Side-chain replacements in an antibody Fv against a DUF4926 domain-containing protein

The target was a DUF4926 domain-containing protein: MTLELYQDVALICDLPEYNLRAGDIATLIDFVPHPRNGEEGCILEIFNAVGESLAVITVPRSKVEVLRSDEILSVRSLVKSS

The starting Fv, numbered sequentially along each chain, was: VH: QVQLQESGPGLVKPSETLSLTCTVSGFSISDYKLHWVRQAPGKGLEWLGVINSEGNTEYNTPFTSRLTISVDTSKNQFSLKLSSVTAADTAVYYCARNGMTPDFHWGQGTLVTVSS VL: EIVLTQSPDFQSVTPKEKVTITCRASQSVYKILHWYQQKPDQSPKLLIKHATKLESGIPSRFSGSGSGTDFTLTINSLEAEDAATYYCQQEIFDLYTFGQGTKLEIK

The predicted pose of the binder on its target:
Amino acid sequence: MTLELYQDVALICDLPEYNLRAGDIATLIDFVPHPRNGEEGCILEIFNAVGESLAVITVPRSKVEVLRSDEILSVRSLVKSS
Amino acid sequence: QVQLQESGPGLVKPSETLSLTCTVSGFSISDYKLHWVRQAPGKGLEWLGVINSEGNTEYNTPFTSRLTISVDTSKNQFSLKLSSVTAADTAVYYCARNGMTPDFHWGQGTLVTVSS
Amino acid sequence: EIVLTQSPDFQSVTPKEKVTITCRASQSVYKILHWYQQKPDQSPKLLIKHATKLESGIPSRFSGSGSGTDFTLTINSLEAEDAATYYCQQEIFDLYTFGQGTKLEIK
């Protein structure tokens, strides 16, 4: 399956510094080259459950995957760390 | 409240290792990206590097052979070691953190002079 | 490596004038570009995040625009307290860089 801009994608690993976990949903905004010729990046926008933007982050393409028809979404409470 | 404070020697001799510690309060360092930034007198900001919540580091290219950033979670501290210093390494050194949002929360900064 | 080039390096301005500072990136950073203000002997202060979003507590005379490689910070009616050095910053893949800075002085 192919990643498409402006579709929702799932994280496949935890990103603790962003308070994000595997299975969290983000919107794929754009692709960017790696500044040091590493893996191509995905620019993701992270929204809370009511549609407010929380963050815009860059992750390697391999850390996201397309949503599948055999998946169902659920809610996770955000834990405040500070 | 969130606070970061740099500490370490203000004077370091050429060829030796510059060592600084950032002591933090009001947050857990394991939940944030932790940075060192410096500014030579009269010059611009120079990002040195970052350590993330997983302990992975990224260093600015000129410093990859000389810079080590590390964390001591038991003391709520993170540190910088810059080896083989010269007069060009004289600067104000800042520690900082950021997380989900891009805004750095900065320390006060500490001047380190490299001189014989 | 992503290089950020600011223009101008220095500008002397009269209060109440509109000031424009530019930042050009050597490759696209989308909107992952931020503007900082630094006054003498102080830590930098975030003004604008993600190219256009005004940080809480920052006066509305500050605004940002741009995407990709070309970005602008605008001060609409300069105040005396705005005399400072301004930096753009990007953070693609946690590989942060700052522009060289733009110093604003009051005539």
């Amino acid at each position: 399956m192919t990643l498409e801009l402006y579709q929702d994608v799932a994280l496949i690993c935890d990103l603790p510094e962003y308070n994000l976990r595997a299975g969290d949903i983000a919107t794929l905004i754009d692709f960017v080259p790696h500044p040091r010729n590493g893996e191509e990046g995905c620019i993701l926008e992270i929204f809370n459950a009511v549609g407010e933007s929380l963050a815009v982050i860059t992750v390697p393409r391999s850390k996201v995957e397309v949503l599948r028809s055999d998946e169902i979404l659920s809610v996770r409470s955000l834990v405040k760390s500070s | 409240q969130v606070q970061l404070q740099e500490s370490g020697p203000g004077l370091v001799k050429p060829s030796e290792t510059l060592s600084l510690t950032c002591t933090v309060s009001g947050f857990s360092i394991s939940d944030y990206k932790l940075h060192w930034v410096r500014q030579a007198p009269g010059k611009g900001l120079e990002w040195l590097g970052v350590i993330n919540s997983e302990g992975n580091t990224e260093y600015n290219t000129p410093f990859t052979s000389r810079l080590t950033i590390s964390v001591d979670t038991s003391k709520n501290q993170f540190s910088l070691k810059l080896s083989s210093v010269t007069a060009a390494d004289t600067a104000v050194y800042y520690c900082a953190r950021n997380g989900m949002t891009p805004d750095f929360h900065w320390g006060q900064g500490t001047l380190v002079t490299v001189s014989s | 490596e992503i290089v950020l080039t600011q223009s101008p390096d220095f500008q002397s301005v009269t209060p109440k004038e509109k000031v424009t500072i530019t930042c050009r990136a050597s490759q696209s950073v989308y909107k992952i570009l931020h503007w900082y203000q630094q006054k003498p002997d102080q830590s930098p202060k975030l003004l604008i995040k993600h190219a256009t979003k005004l940080e809480s507590g920052i006066p509305s005379r500050f605004s940002g625009s741009g995407s990709g490689t070309d970005f602008t910070l605008t001060i609409n009616s300069l105040e005396a307290e705005d005399a400072a050095t301004y930096y753009c910053q990007q953070e693609i893949f946690d590989l942060y860089t700052f522009g060289q800075g733009t110093k604003l002085e009051i005539k």

All structures and effects on binding reported here came from computational prediction, and none was measured in an experiment.

The first mutant, VL F93Y in CDR-L3, was predicted to be harmless but no better than the starting design. The phenylalanine had rested against target H34, P35, E40, G41, T58, V59 and P60. Tyrosine kept all but V59 and hydrogen-bonded to the target E39 backbone. Salt bridges appeared elsewhere, while VL E1 lost its backbone hydrogen bond to target P35. The gains and losses apparently balanced, and the starting design remained the current lead.

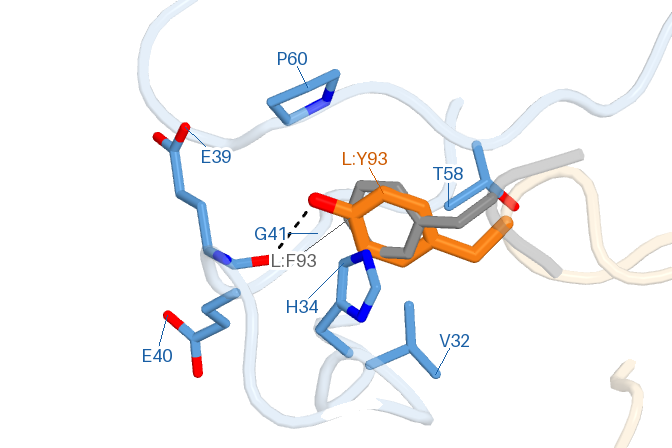
VL F93Y near target H34, E39, T58 and P60, with the old side chain gray, the new one orange and target residues blue. These views use one predicted model apiece and draw its polar contacts as dashes; the description keeps to bonds found in a majority of the models.

Next door, VL I92L made little difference to the calculation. Isoleucine had packed against target P35, whereas leucine, which branches farther from the backbone, only grazed target V32, I43 and T58. VL E1 and I2 also let go of that proline. New polar contacts, including a salt bridge from VH E54 to target K63, may have compensated. Isoleucine was retained.

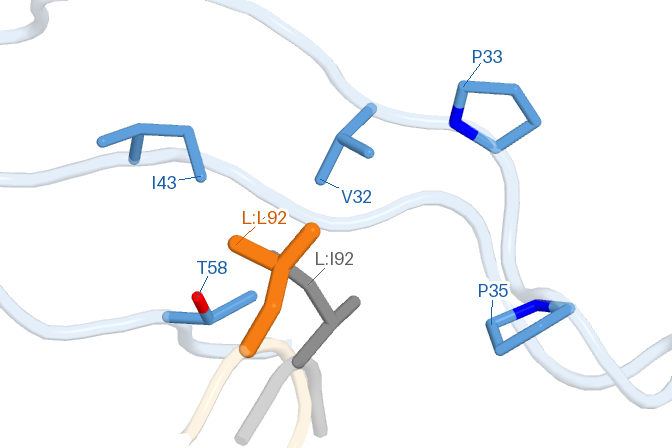
VL I92L with target V32, P35, I43 and T58.

In CDR-H1, VH Y32H was neither favored nor disfavored. Tyrosine had only brushed target E17, S81 and S82, and the smaller histidine kept just a faint contact with E17. There seemed to be little to lose at this peripheral position, and the current lead stood.

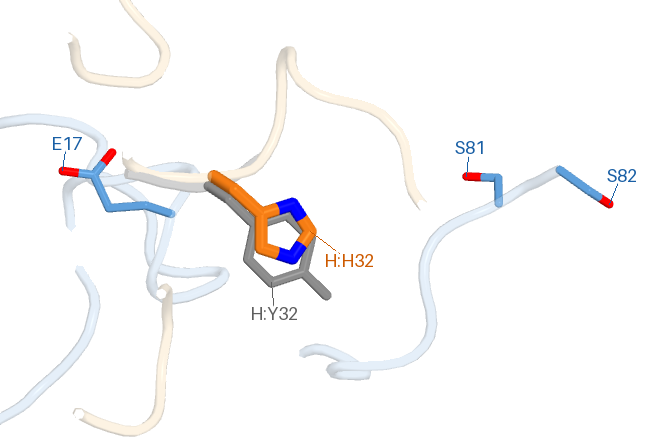
VH Y32H beside target E17, S81 and S82.

The calculation disfavored VL I32W in CDR-L1. Isoleucine had lain against target I43 and V56, a hydrophobic patch on the strands. Tryptophan kept both and reached target I57, but VL Y30 lost target I29, VL H50 lost target V56, and the backbone bond between VL E1 and target P35 disappeared. The bulky ring probably gained its reach at its neighbors' expense. It was not kept.

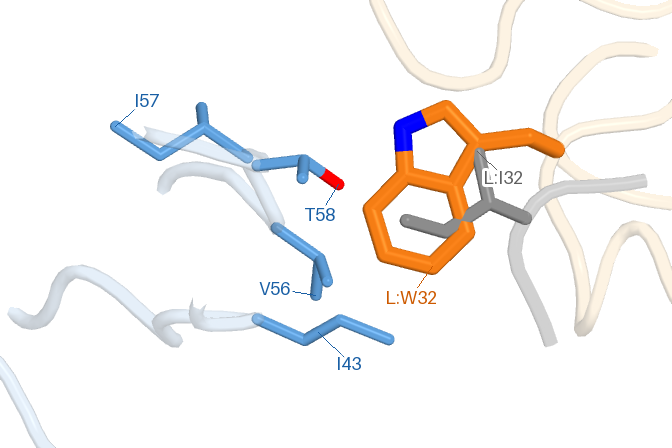
VL I32W against target I43, V56, I57 and T58.

VH Y59I in CDR-H2 was predicted to be neutral and was set aside. Both residues hydrogen-bonded to target R36 through their backbone, an interaction that did not call for the aromatic ring.

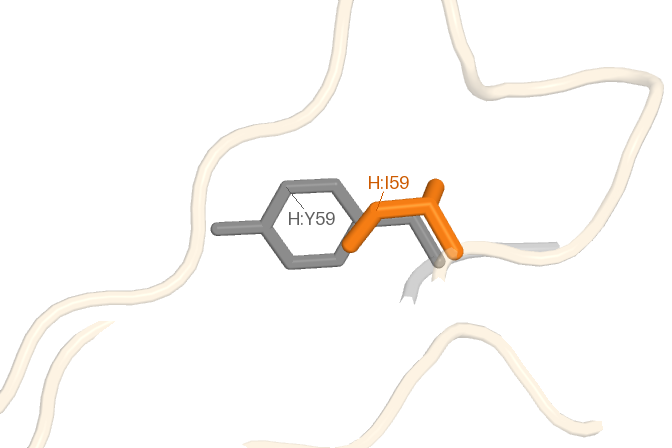
VH Y59I, with no target residue near enough to be drawn.

Predicted binding stayed about level with VH G99E in CDR-H3. Glycine had skimmed target E17 and Y18, and glutamate found no lasting partner. Some packing appeared elsewhere, such as VL Q27 against target P33, but it brought no net benefit, and glycine stayed.

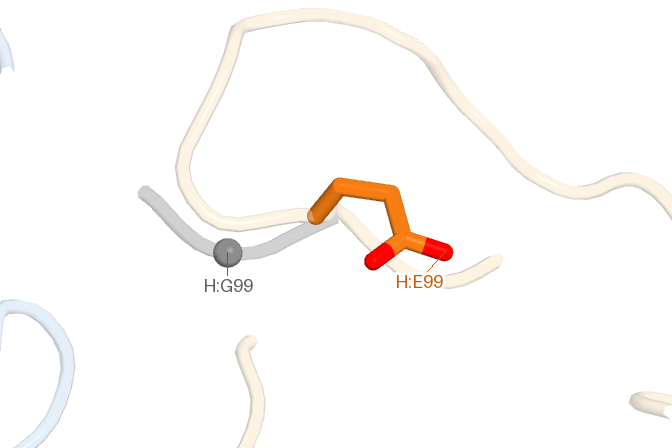
VH G99E, with the old binder overlaid on the new pose and no target residue close enough to show.

The replacement VH Y59S was computed to be harmless, without displacing the current lead. The backbone hydrogen bond to target R36 survived again. With aromatic, branched and small polar residues all faring alike, the side chain here appeared to matter little.

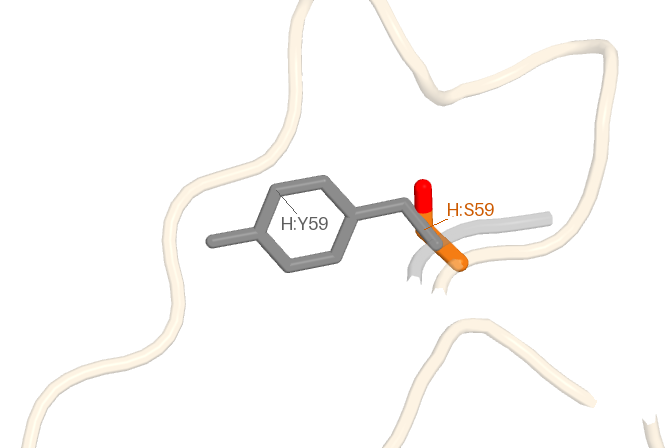
VH Y59S, with no target residue within drawing range.

For VH M100Y in CDR-H3, the calculation showed no clear preference. Methionine had spanned target Y18, N19 and L54. Tyrosine held the loop residues Y18 and N19 but gave up L54, while VL Q27 gained packing against target P33. The site seemed to tolerate a rigid ring as well as a flexible chain, and methionine was left in place.

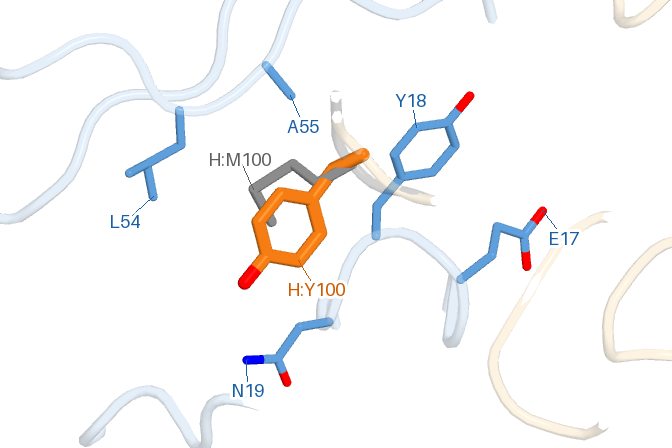
VH M100Y among target Y18, N19, L54 and A55.

VH K33W in CDR-H1 came out about even with the current lead in the prediction. Lysine had packed against target E17 and Y18 and hydrogen-bonded to Y18. Tryptophan kept a hydrogen bond there but packed only against E17. VL D94 gained a hydrogen bond to target Y18, and VH N52 took over from VH S53 in bonding to target E17. This looked like an even exchange and was not carried forward.

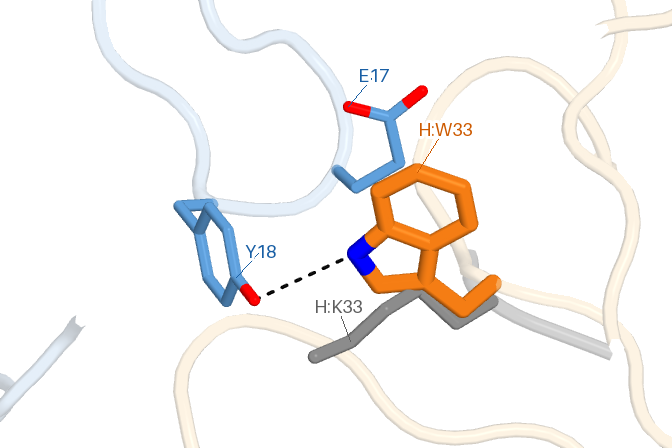
VH K33W with target E17 and Y18.

VH T101L in CDR-H3 was predicted to be harmful and was dropped. Threonine had scarcely reached target L54, whereas leucine packed against it. The only contact lost was between VL F93 and target E40, so the contacts did not readily explain the outcome.

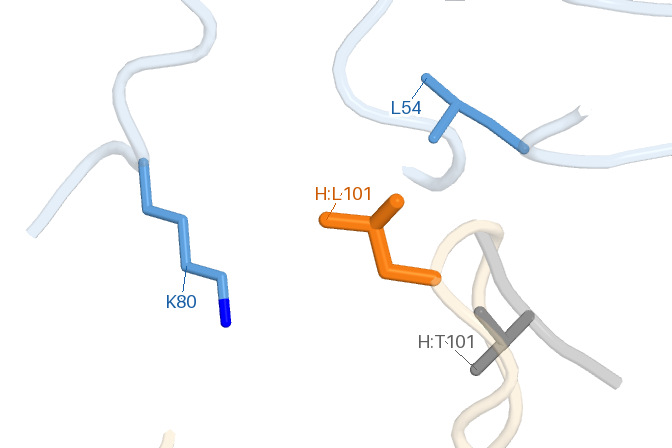
VH T101L near target L54 and K80, with the old binder overlaid on the new pose.

The calculation favored VH K33L, and this mutant became the current lead. Leucine preserved the packing against target E17 and Y18. The lysine's hydrogen bond was gone, but target Y18 now bonded to VL D94. Tryptophan had produced that same bond without benefit, so the bond alone was an unlikely explanation. Leucine may have fitted better because it removed a charge that is costly to bury while keeping both the Y18 packing and the bond from VH S53 to target E17.

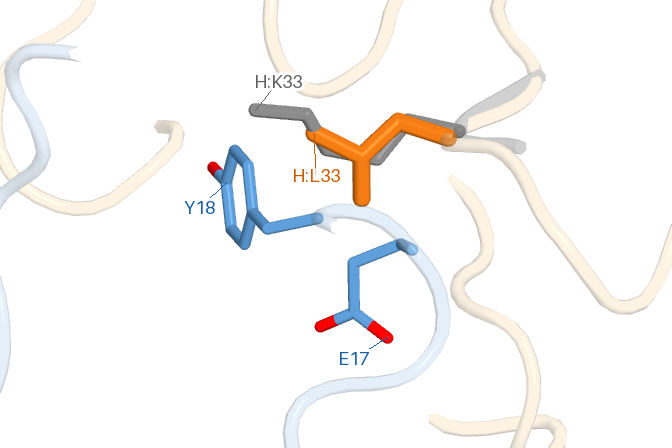
VH K33L with target E17 and Y18.

On that background, VL F93N was strongly disfavored by the calculation. Phenylalanine had sat between target H34 and P35 and the strand running from target T58 to P60. With asparagine, the complex could not be placed reliably, so no new contacts could be read. A short polar amide was presumably a poor substitute for a hydrophobic group at this site, and the mutant was discarded.

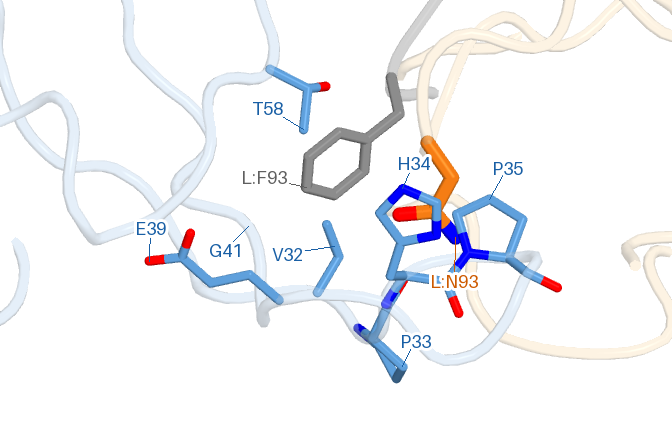
VL F93N overlaid on the earlier design's pose, near target H34, P35, G41 and T58.

VH T101L, now combined with VH L33, was again predicted to be harmful. Leucine turned the glancing contact with target L54 into packing and a backbone-to-backbone hydrogen bond. Although CDR-L1 also gained some contacts, VH D31 lost a salt bridge to target K80, VH T61 its hydrogen bond to target R36, and VL Q27 its bond to the target P33 backbone. A closer local fit may have shifted the wider interface, though these losses had not appeared the first time. Threonine stayed.

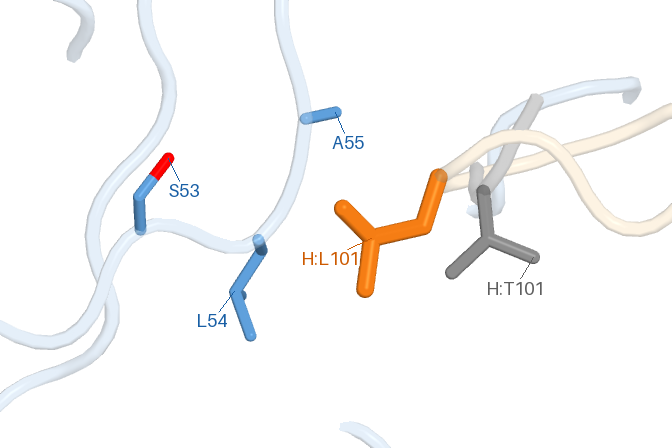
VH T101L beside target S53, L54 and A55.

The charge reversal VH D31K in CDR-H1 left predicted binding essentially unchanged. Aspartate's salt bridge with target K80 gave way to light contacts between lysine and target P16 through N19, as well as S81. That bridge therefore seemed dispensable, and the current lead was unchanged.

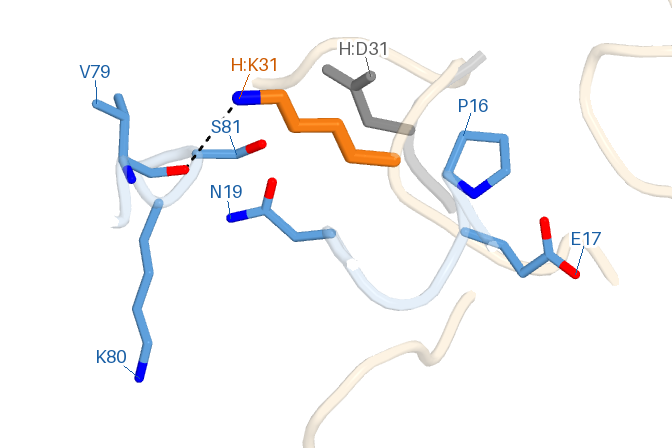
VH D31K near target P16, E17, N19, K80 and S81.

VL Y30G in CDR-L1 was predicted to be helpful and joined VH K33L in the current lead. Tyrosine had leaned on target I29 and I43, while glycine only just reached target D30, V32 and I43. The neighboring VL K31, however, now packed against target I29 and V56 and formed a salt bridge with target E45. Removing the ring plausibly gave the loop room or flexibility to seat that lysine. The same bridge had appeared in mutants that were not favored, so it was probably only part of the reason.

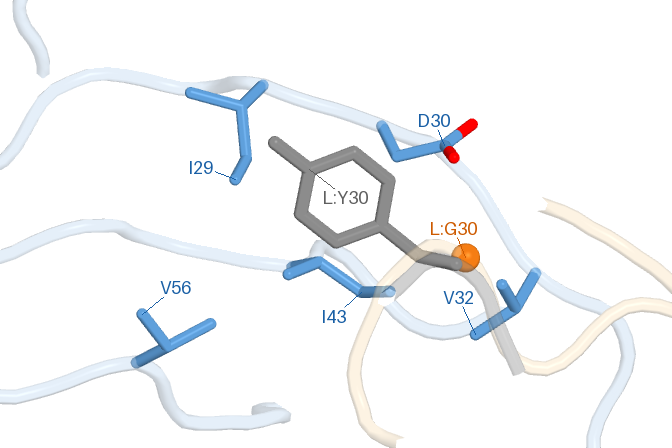
VL Y30G with target I29, D30, V32, I43 and V56.

The calculation was indifferent to VH N56K in CDR-H2. Neither asparagine nor lysine held a consistent contact with the target, leaving the added charge without a partner there. The replacement was not adopted.

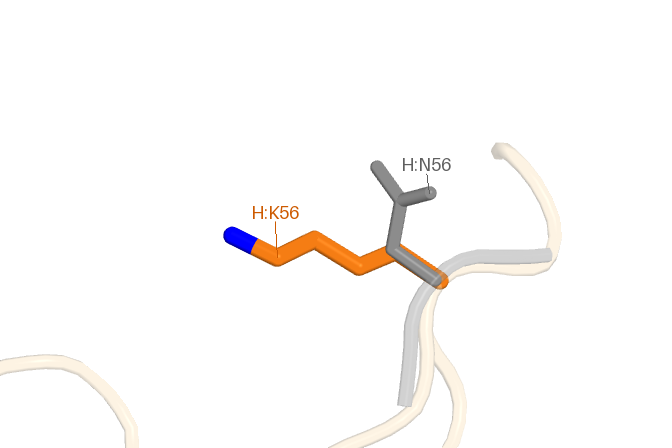
VH N56K, with no target residue close enough to appear.

VL E91D in CDR-L3 was predicted to be harmless but offered no gain. Glutamate had made no stable target contact, and neither did the shorter aspartate, so the current lead kept glutamate.

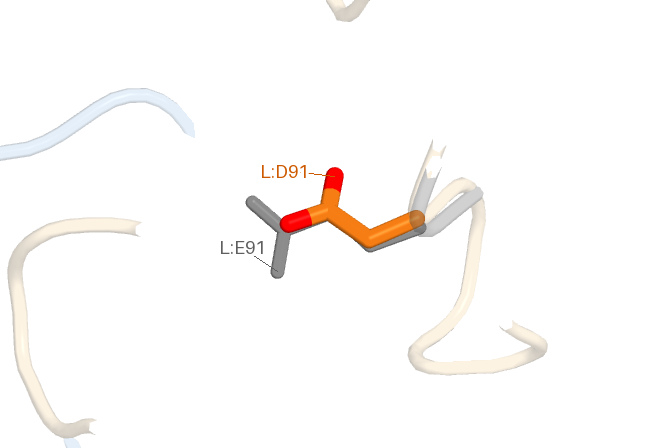
VL E91D, with no target residue near enough to be shown.

VL F93L was favored by the calculation and was carried forward. Leucine retained the phenylalanine's packing against target H34, P35, G41, T58, V59 and P60, gave up E40, and added a hydrogen bond from its backbone to target T58. VL I32 also came to rest on T58, and VL Q27 traded packing against target P33 for a hydrogen bond to the target H34 backbone. Being smaller than either aromatic residue yet, unlike asparagine, hydrophobic, leucine may have filled the site while letting the loop settle closer.

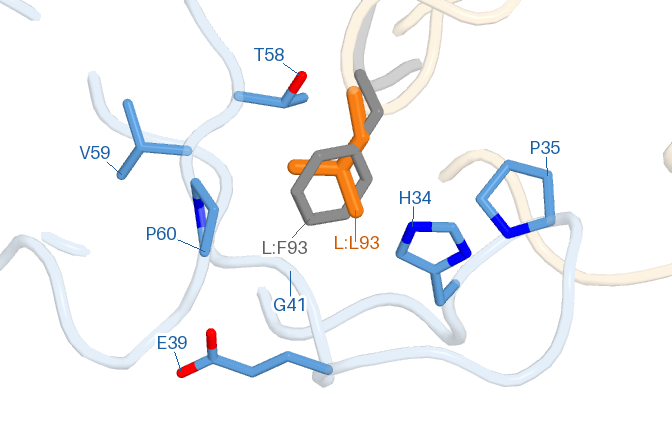
VL F93L among target H34, P35, G41, T58, V59 and P60.

The best design overall combined VH K33L, VL Y30G and VL F93L. The calculation favored it by a large margin over the starting Fv, and its interface was predicted with confidence.

Its sequence was: VH: QVQLQESGPGLVKPSETLSLTCTVSGFSISDYLLHWVRQAPGKGLEWLGVINSEGNTEYNTPFTSRLTISVDTSKNQFSLKLSSVTAADTAVYYCARNGMTPDFHWGQGTLVTVSS VL: EIVLTQSPDFQSVTPKEKVTITCRASQSVGKILHWYQQKPDQSPKLLIKHATKLESGIPSRFSGSGSGTDFTLTINSLEAEDAATYYCQQEILDLYTFGQGTKLEIK

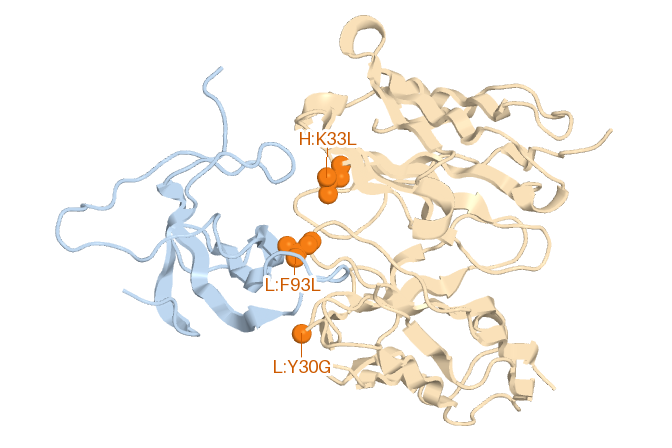
The whole final complex, with the target pale blue, the binder pale orange and the side chains that differ from the start as orange spheres.

Taken together, the predictions favored compact hydrophobic side chains at two sites. VL 93, between target H34 and P35 and the T58 to P60 strand, was the most sensitive position tested: leucine was preferred, aromatic rings were acceptable, and asparagine was very harmful. At VH 33, against target E17 and Y18, leucine was preferred to lysine or tryptophan despite the nearby acid. Along the target strands, the predictions favored glycine at VL 30, accompanied by VL K31 reaching target I29, E45 and V56, and isoleucine over tryptophan at VL 32.

The modelled interface also surrounded target P35 with the aliphatic VL I2, I92 and L95. Target R36 formed salt bridges with VH E58 and VL E1 and hydrogen bonds with VH T61 and the VH 59 backbone. VH S53 bonded to target E17, VL D94 bonded to target Y18, and VH M100 covered target L54 and A55. Most of these supporting positions were never varied, so their best side chains remained unknown. The replacements tried at VH 31, 32, 56, 59, 99 and 100 and at VL 91 and 92 changed little. The predictions argued against a small polar residue at VL 93, a bulky ring at VL 32 and leucine in place of threonine at VH 101, even though the latter two added local contacts.